The target is a TfoX/Sxy family protein from Ottowia beijingensis.

Target sequence: MTSPLSLLDRIRQRLADVPQVVEKKMFGATAFLVNDKMCINAIERELMVRIDPAQHDELAAREGCSTVVMNGKPYRGYIDVDGAVLETDAALEEWVRRALAYNEKAPVSRKRRKD

Starting antibody Fv, with VH and VL each numbered sequentially: VH: QVQLVQSGAEVKKPGSSVKVSCKASGYTITSYLTHWVRQAPGQGLEWIGYINPGSGYTEYNQKFKDKATITADESTNTAYMELSSLRSEDTAVYYCARVFLGTGYWGQGTLVTVSS VL: DIQMTQSPSTLSASVGDRVTITCSASSSVSFLHWYQQKPGKAPKLLIYTASKLKSGVPARFSGSGSGTEFTLTISSLQPDDFATYYCHQYSGTIDTFGQGTKVEVK

Here is the predicted structure of the unmutated complex.
Amino acid sequence: MTSPLSLLDRIRQRLADVPQVVEKKMFGATAFLVNDKMCINAIERELMVRIDPAQHDELAAREGCSTVVMNGKPYRGYIDVDGAVLETDAALEEWVRRALAYNEKAPVSRKRRKD
Amino acid sequence: QVQLVQSGAEVKKPGSSVKVSCKASGYTITSYLTHWVRQAPGQGLEWIGYINPGSGYTEYNQKFKDKATITADESTNTAYMELSSLRSEDTAVYYCARVFLGTGYWGQGTLVTVSS
Amino acid sequence: DIQMTQSPSTLSASVGDRVTITCSASSSVSFLHWYQQKPGKAPKLLIYTASKLKSGVPARFSGSGSGTEFTLTISSLQPDDFATYYCHQYSGTIDTFGQGTKVEVK
Repeated sequence: MTSPLSLLDRIRQRLADVPQVVEKKMFGATAFLVNDKMCINAIERELMVRIDPAQHDELAAREGCSTVVMNGKPYRGYIDVDGAVLETDAALEEWVRRALAYNEKAPVSRKRRKD
Repeated sequence: QVQLVQSGAEVKKPGSSVKVSCKASGYTITSYLTHWVRQAPGQGLEWIGYINPGSGYTEYNQKFKDKATITADESTNTAYMELSSLRSEDTAVYYCARVFLGTGYWGQGTLVTVSS
Repeated sequence: DIQMTQSPSTLSASVGDRVTITCSASSSVSFLHWYQQKPGKAPKLLIYTASKLKSGVPARFSGSGSGTEFTLTISSLQPDDFATYYCHQYSGTIDTFGQGTKVEVK
């Protein structure tokens, strides 16, 4: 009998073909960076996904989804996705696909930009 | 061992509908998105939409939003696409596909011919 | 809504030629793929993520590019390579194919 794959391992499988993935461990979370930009952040059994802000309102309204709020401030383009709606790998692939699609357009989130 | 087997060719009259099936083997359809793509005679590939078979959620190319309805049946491991209000310009080969990054599995295609 | 434009639309070539096909996107794409299609057959994946060769695809095929400009190259054309080639990108909402490039016998 094999144990079910962890959310982290399921994400790794879906990103296996992506050439520039870096994992950064943080307190309680693992961030997956693609092209040096935050793409998906895994927190226990939930995801924070960076998606096209033009799709934000539609995606945030879905079951198990909400706008990311940090220090009382909502972040457009960032969706929290409850693990309960990620139980099938197709559901996870759908979110990974959205995050990857936006990644090239996404601004670099590092504060060390040079002019 | 991954296979997508589609239903056979159809000849339809204008105004009717058709439902094309796509049976997956070698994997469980709830593990991957299923896409539909069409190719009119002598033309290129056009993406129609996809389904998440576990939730039933669908996305469509705007061009096909009022033409195509994509569904799935987990118990038979089969995806479906229904085309409504058929017109002669809907004559095409219709493919189902499981595509994501380095993965590209395609059904054999289903020719739908719409003629009076 | 990303538009994909391939060039050329048709290319006449001989066995042994170096063949280059380009794909231009209307805005930056994260990942671009190349498919080969022969008449009456489903498309076949050749190159994914711009430059990675699908298993079983001959080494004469290569891909390059990033952002909005991508290239498929066949280093020495073989008889089996006369076909139509499509670039493909996907988004969280929409997949887009280029219009195709037919490579035919000179």

Every structure and binding effect described here is a computer prediction, not a measurement.

## Trial 1: VH 100 and VL 90

Does binding survive F to N at VH position 100 and Y to T at VL position 90 intact?

Prediction: No, it weakens sharply. In the starting design, our first baseline, VH F100 rests against target R14, E93 and R97, and VL Y90 also meets R97. The variant cannot be placed reliably on the target. Small polar side chains probably fail to replace the rings' broad surfaces, though either swap could be responsible. Neither is kept.

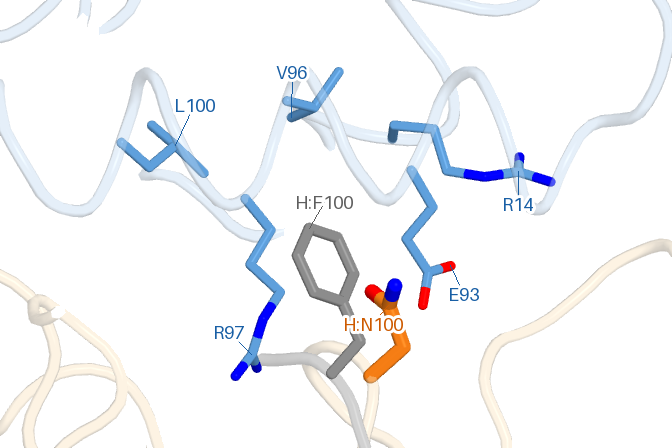
VH F to N at position 100, overlaid on the baseline near target R14, E93 and R97, with the old side chain gray, the new one orange and target residues blue. Each close-up shows one of several predicted models, with close polar atoms joined by dashes; only those that persist from model to model count as bonds in the text.

## Trial 2: VH 31

Judge the variant with S to Y at VH position 31: does binding drop?

Prediction: Yes, it drops steeply. VH S31 shares a backbone hydrogen bond with target A90, whereas the tyrosine variant has no dependable placement. With the backbones so close, a bulky ring may not fit. Serine stays.

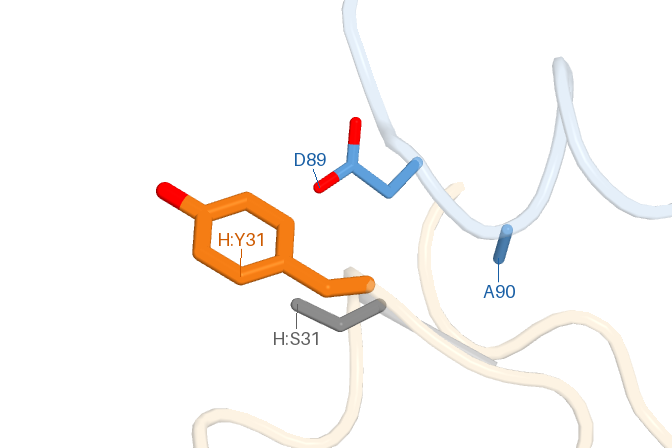
VH S to Y at position 31, beside target D89 and A90.

## Trial 3: VH 30 and 33

Does the antibody bind worse than the baseline after T to Q at VH position 30 and L to N at VH position 33?

Prediction: Yes, much worse. VH T30 touches target T88 and bonds backbone to backbone with A90, while VH L33 lies against target A90 and E94. The new contacts are uncertain. Losing leucine's nonpolar packing may matter, but its effect is not isolated. Both swaps are dropped.

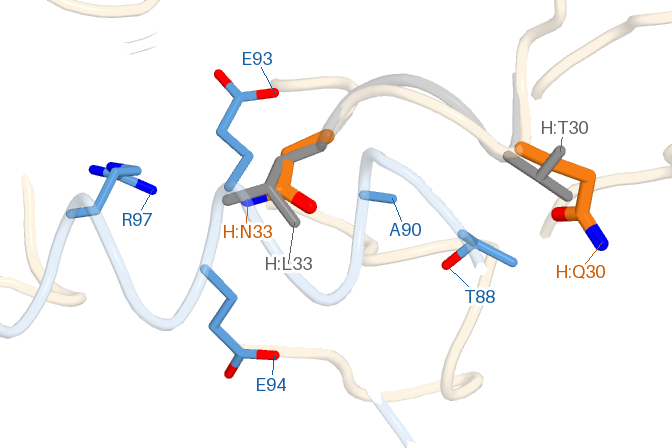
VH T to Q at position 30 and L to N at position 33, with target T88, A90 and E94.

## Trial 4: VL 27 and 95

With S to E at VL position 27 and D to V at VL position 95, does binding match, exceed or fall short of the baseline's?

Prediction: It falls far short. VL S27 only grazes target K105, but VL D95 forms a salt bridge with target R97. No clear bound arrangement emerges for the variant. Valine cannot pair with arginine's charge, making it the likelier cause. The baseline stands.

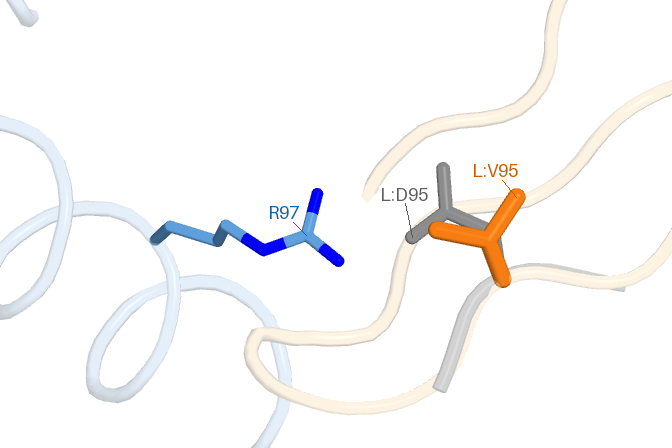
VL D to V at position 95, overlaid on the baseline beside target R97.

## Trial 5: VH 53 and 100

Could P to H at VH position 53 and F to L at VH position 100 cost the antibody some grip?

Prediction: Yes, the grip loosens greatly. VH P53 scarcely reaches target A90, while VH F100 spans target R14, E93 and R97. The variant's position is unresolved. Leucine may cover that patch less well than a ring, or the CDR-H2 loop may need proline's rigidity. Neither swap carries forward.

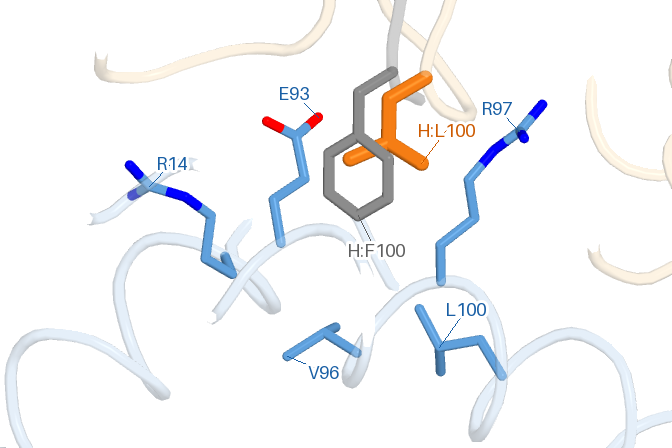
VH F to L at position 100, among target R14, E93 and R97.

## Trial 6: VH 30 and 102

Does binding survive T to K at VH position 30 and G to N at VH position 102 intact?

Prediction: No, it weakens severely. The backbones of VH T30 and G102 hydrogen-bond to target A90 and D17, respectively, and the variant gives no trustworthy contacts to compare. Lysine may fit poorly beside target T88, or glycine may allow a loop shape that asparagine disturbs. Both swaps are discarded.

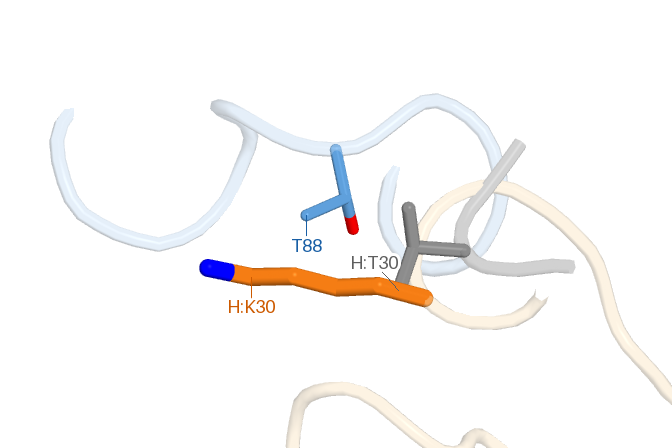
VH T to K at position 30, next to target T88.

## Trial 7: VL 28 and 31

Judge the variant with S to D at VL position 28 and F to M at VL position 31: does binding drop?

Prediction: No, it holds about steady. VL S28 sits against target E104, while its replacement merely brushes K105. VL F31 covers target V18 and L100, and methionine keeps the L100 contact, suggesting that a flexible nonpolar side chain can serve here. With no clear gain, the baseline remains.

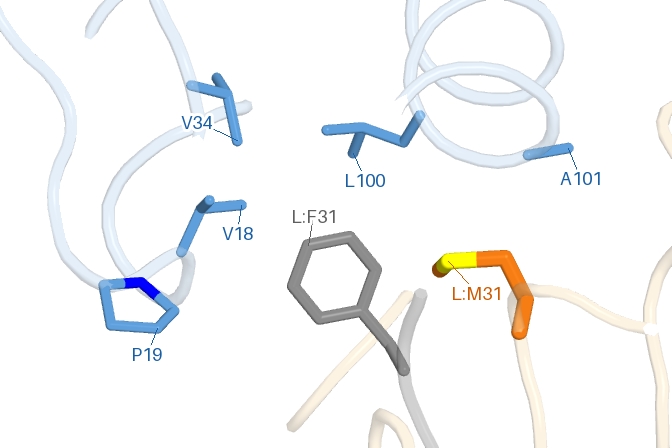
VL F to M at position 31, near target V18, P19 and L100.

## Trial 8: VL 28 and 95

Is the antibody a worse binder after S to N at VL position 28 and D to Q at VL position 95?

Prediction: Yes, far worse. The original residues meet target E104 and R97, respectively, and where their replacements sit is unclear. Glutamine is polar but neutral, so, as in trial 4, losing the charge that pairs with target R97 is a plausible cause. Neither swap is kept.

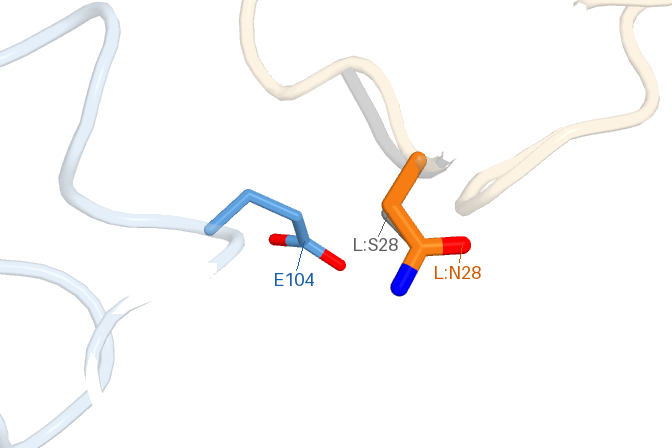
VL S to N at position 28, overlaid on the baseline beside target E104.

## Trial 9: VL 90 and 91

With Y to D at VL position 90 and S to Y at VL position 91, does binding match, exceed or fall short of the baseline's?

Prediction: It falls short by a wide margin. VL Y90 leans on target R97, and the backbone of VL S91 hydrogen-bonds to that arginine. The variant finds no convincing fit. Removing one ring or adding another next door could disrupt this part of CDR-L3. The baseline is unchanged.

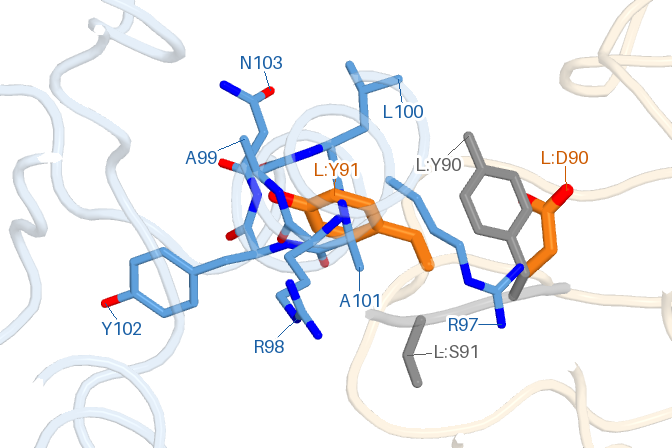
VL Y to D at position 90 and S to Y at position 91, overlaid on the baseline near target R97, L100 and A101.

## Trial 10: VH 31 and VL 95

Could S to Y at VH position 31 and D to W at VL position 95 cost the antibody some grip?

Prediction: Yes, a great deal of it. The modelled complex is too uncertain to interpret, but this tyrosine, beside target A90, is already harmful alone in trial 2. Tryptophan also removes the charge facing target R97, though its share of the loss is unknown. Both swaps are dropped.

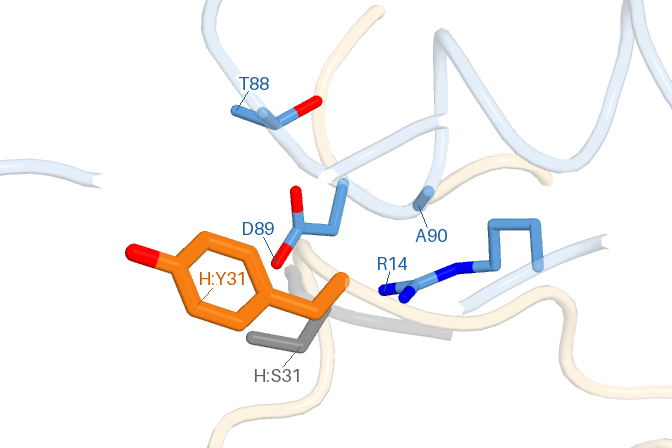
VH S to Y at position 31, overlaid on the baseline near target T88, D89 and A90.

## Trial 11: VL 30 and 91

Does binding survive S to T at VL position 30 and S to Y at VL position 91 intact?

Prediction: No, it weakens greatly. VL S30 hydrogen-bonds to the target backbone at L100 and E104, and VL S91 bonds through its own backbone to target R97. The new contacts cannot be established. Tyrosine at VL 91 also features in trial 9, which hints at crowding, but it is never tested alone. Both serines stay.

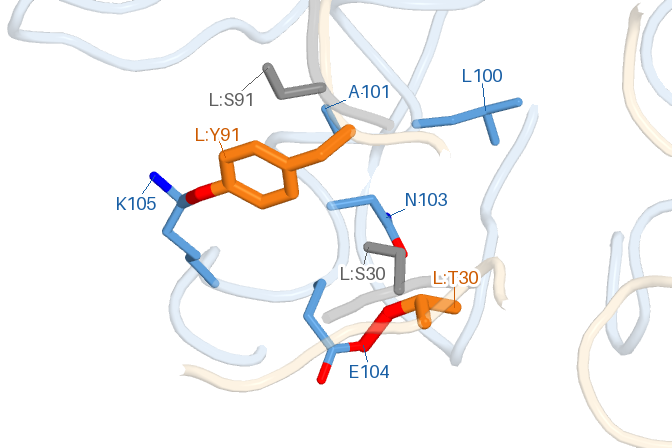
VL S to T at position 30 and S to Y at position 91, with target L100, A101 and E104.

## Trial 12: VH 32

Judge the variant with Y to H at VH position 32: does binding drop?

Prediction: No, it climbs. VH Y32 only skims target R14, A90 and E93, whereas histidine forms a hydrogen bond with E93. The smaller ring probably places a donor nitrogen where this helical glutamate can reach it. The swap acts alone, so it earns the credit and enters the baseline.

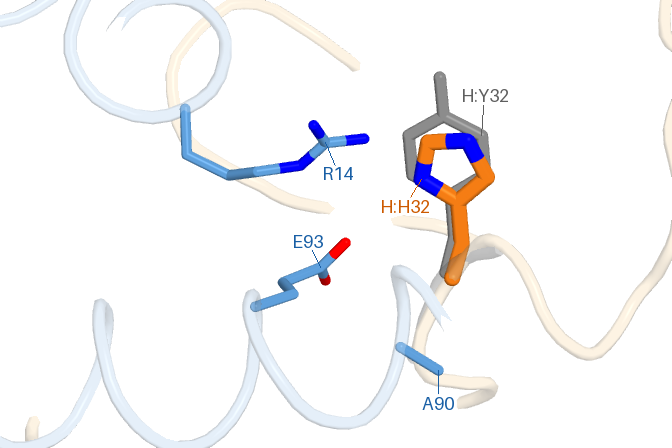
VH Y to H at position 32, with target R14, A90 and E93.

## Trial 13: VH 31 and 52

Does the antibody bind worse than the new baseline after S to D at VH position 31 and N to D at VH position 52?

Prediction: No, it binds better. VH D31 preserves the backbone bond to target A90. VH D52 still touches A90 and adds target A91, but loses asparagine's hydrogen bond to target E94. The aspartates lie near like charges, target D89 and E94, so local contacts do not readily explain the gain.

Elsewhere, new hydrogen bonds include those from VH Y50 and Y57 to target R98, suggesting that the interface settles differently. Both swaps join the baseline, with neither credited separately.

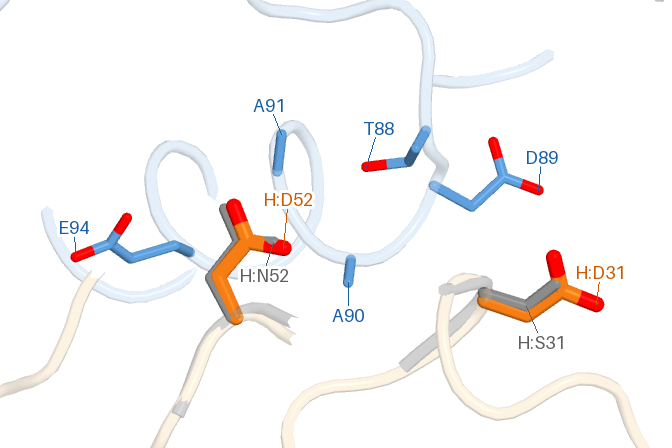
VH S to D at position 31 and N to D at position 52, with target D89, A90, A91 and E94.

## Trial 14: VL 93 and 95

With T to S at VL position 93 and D to S at VL position 95, does binding match, exceed or fall short of the baseline's?

Prediction: It falls far short. VL T93 hydrogen-bonds to target Q55, and VL D95 pairs with target R97. The variant lacks a well-defined placement. Valine, glutamine, tryptophan and now serine at VL 95 all accompany large predicted losses, pointing to the missing charge, although each comes with a second swap. The baseline stands.

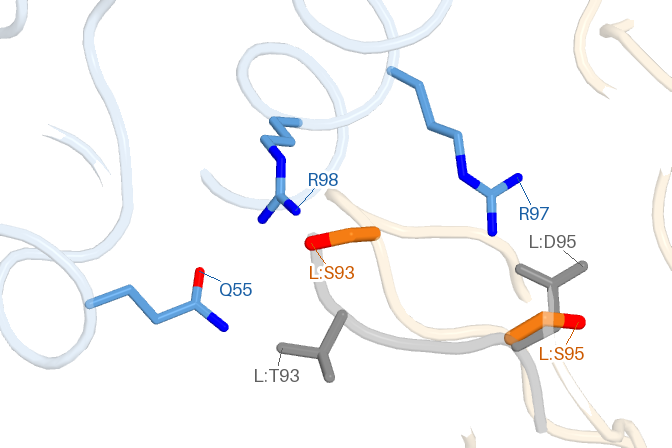
VL T to S at position 93 and D to S at position 95, overlaid on the baseline near target Q55 and R97.

## Trial 15: VL 90 and 93

Could Y to F at VL position 90 and T to H at VL position 93 cost the antibody some grip?

Prediction: No, the grip tightens. VL F90 keeps tyrosine's contacts with target R97 and A101 and adds L100. VL H93 gives up the hydrogen bond to target Q55, only brushing Q55 and R97.

Meanwhile, VH F100 reaches target L100, and VL S28 and S30 gain hydrogen bonds to target E104 as S30 loses its bonds to the target backbone. Better nonpolar packing may outweigh the lost bonds, though neither swap is isolated. Both are kept.

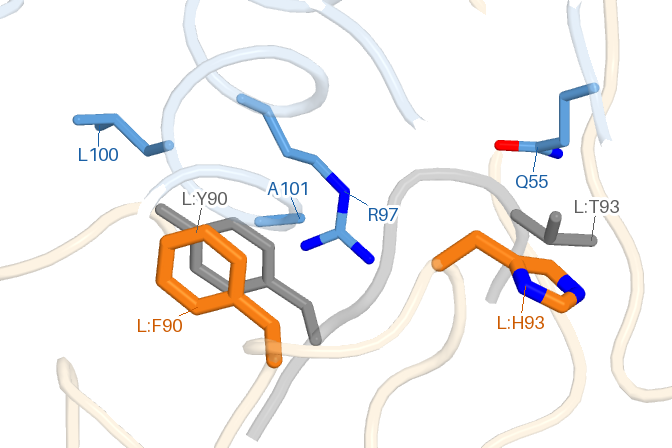
VL Y to F at position 90 and T to H at position 93, with target Q55, R97, L100 and A101.

## What this target wants

The best design carries VH D31, H32 and D52 with VL F90 and H93, and is predicted to bind far better than the start, with a confidently modelled interface.

Its sequence: VH: QVQLVQSGAEVKKPGSSVKVSCKASGYTITDHLTHWVRQAPGQGLEWIGYIDPGSGYTEYNQKFKDKATITADESTNTAYMELSSLRSEDTAVYYCARVFLGTGYWGQGTLVTVSS VL: DIQMTQSPSTLSASVGDRVTITCSASSSVSFLHWYQQKPGKAPKLLIYTASKLKSGVPARFSGSGSGTEFTLTISSLQPDDFATYYCHQFSGHIDTFGQGTKVEVK

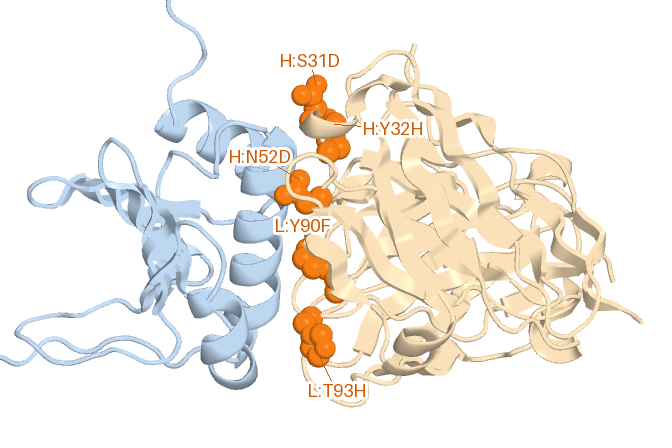
The final complex, with the target pale blue, the binder pale orange and side chains that differ from the start as orange spheres.

The predictions favor a binder built around the target helix that bears E93, R97 and L100. Target R97 appears central, with aromatic rings at VH 100 and VL 90 lying against it and aspartate at VL 95 pairing with its charge. Target L100 suits nonpolar partners, including phenylalanine or apparently methionine at VL 31.

Polar partners complete the modelled fit: histidine at VH 32 for target E93, VH Y50 for target E94 and R98, VH E59 for target R98, and serines at VL 28 and 30 for target E104. The backbones of VH 30, 31 and 102 bond to the target, and compact side chains seem to suit them.

The predictions argue against tyrosine at VH 31 and, on the evidence of paired swaps, against removing the charge at VL 95, losing the ring at VH 100 or VL 90, or adding bulk at VL 91.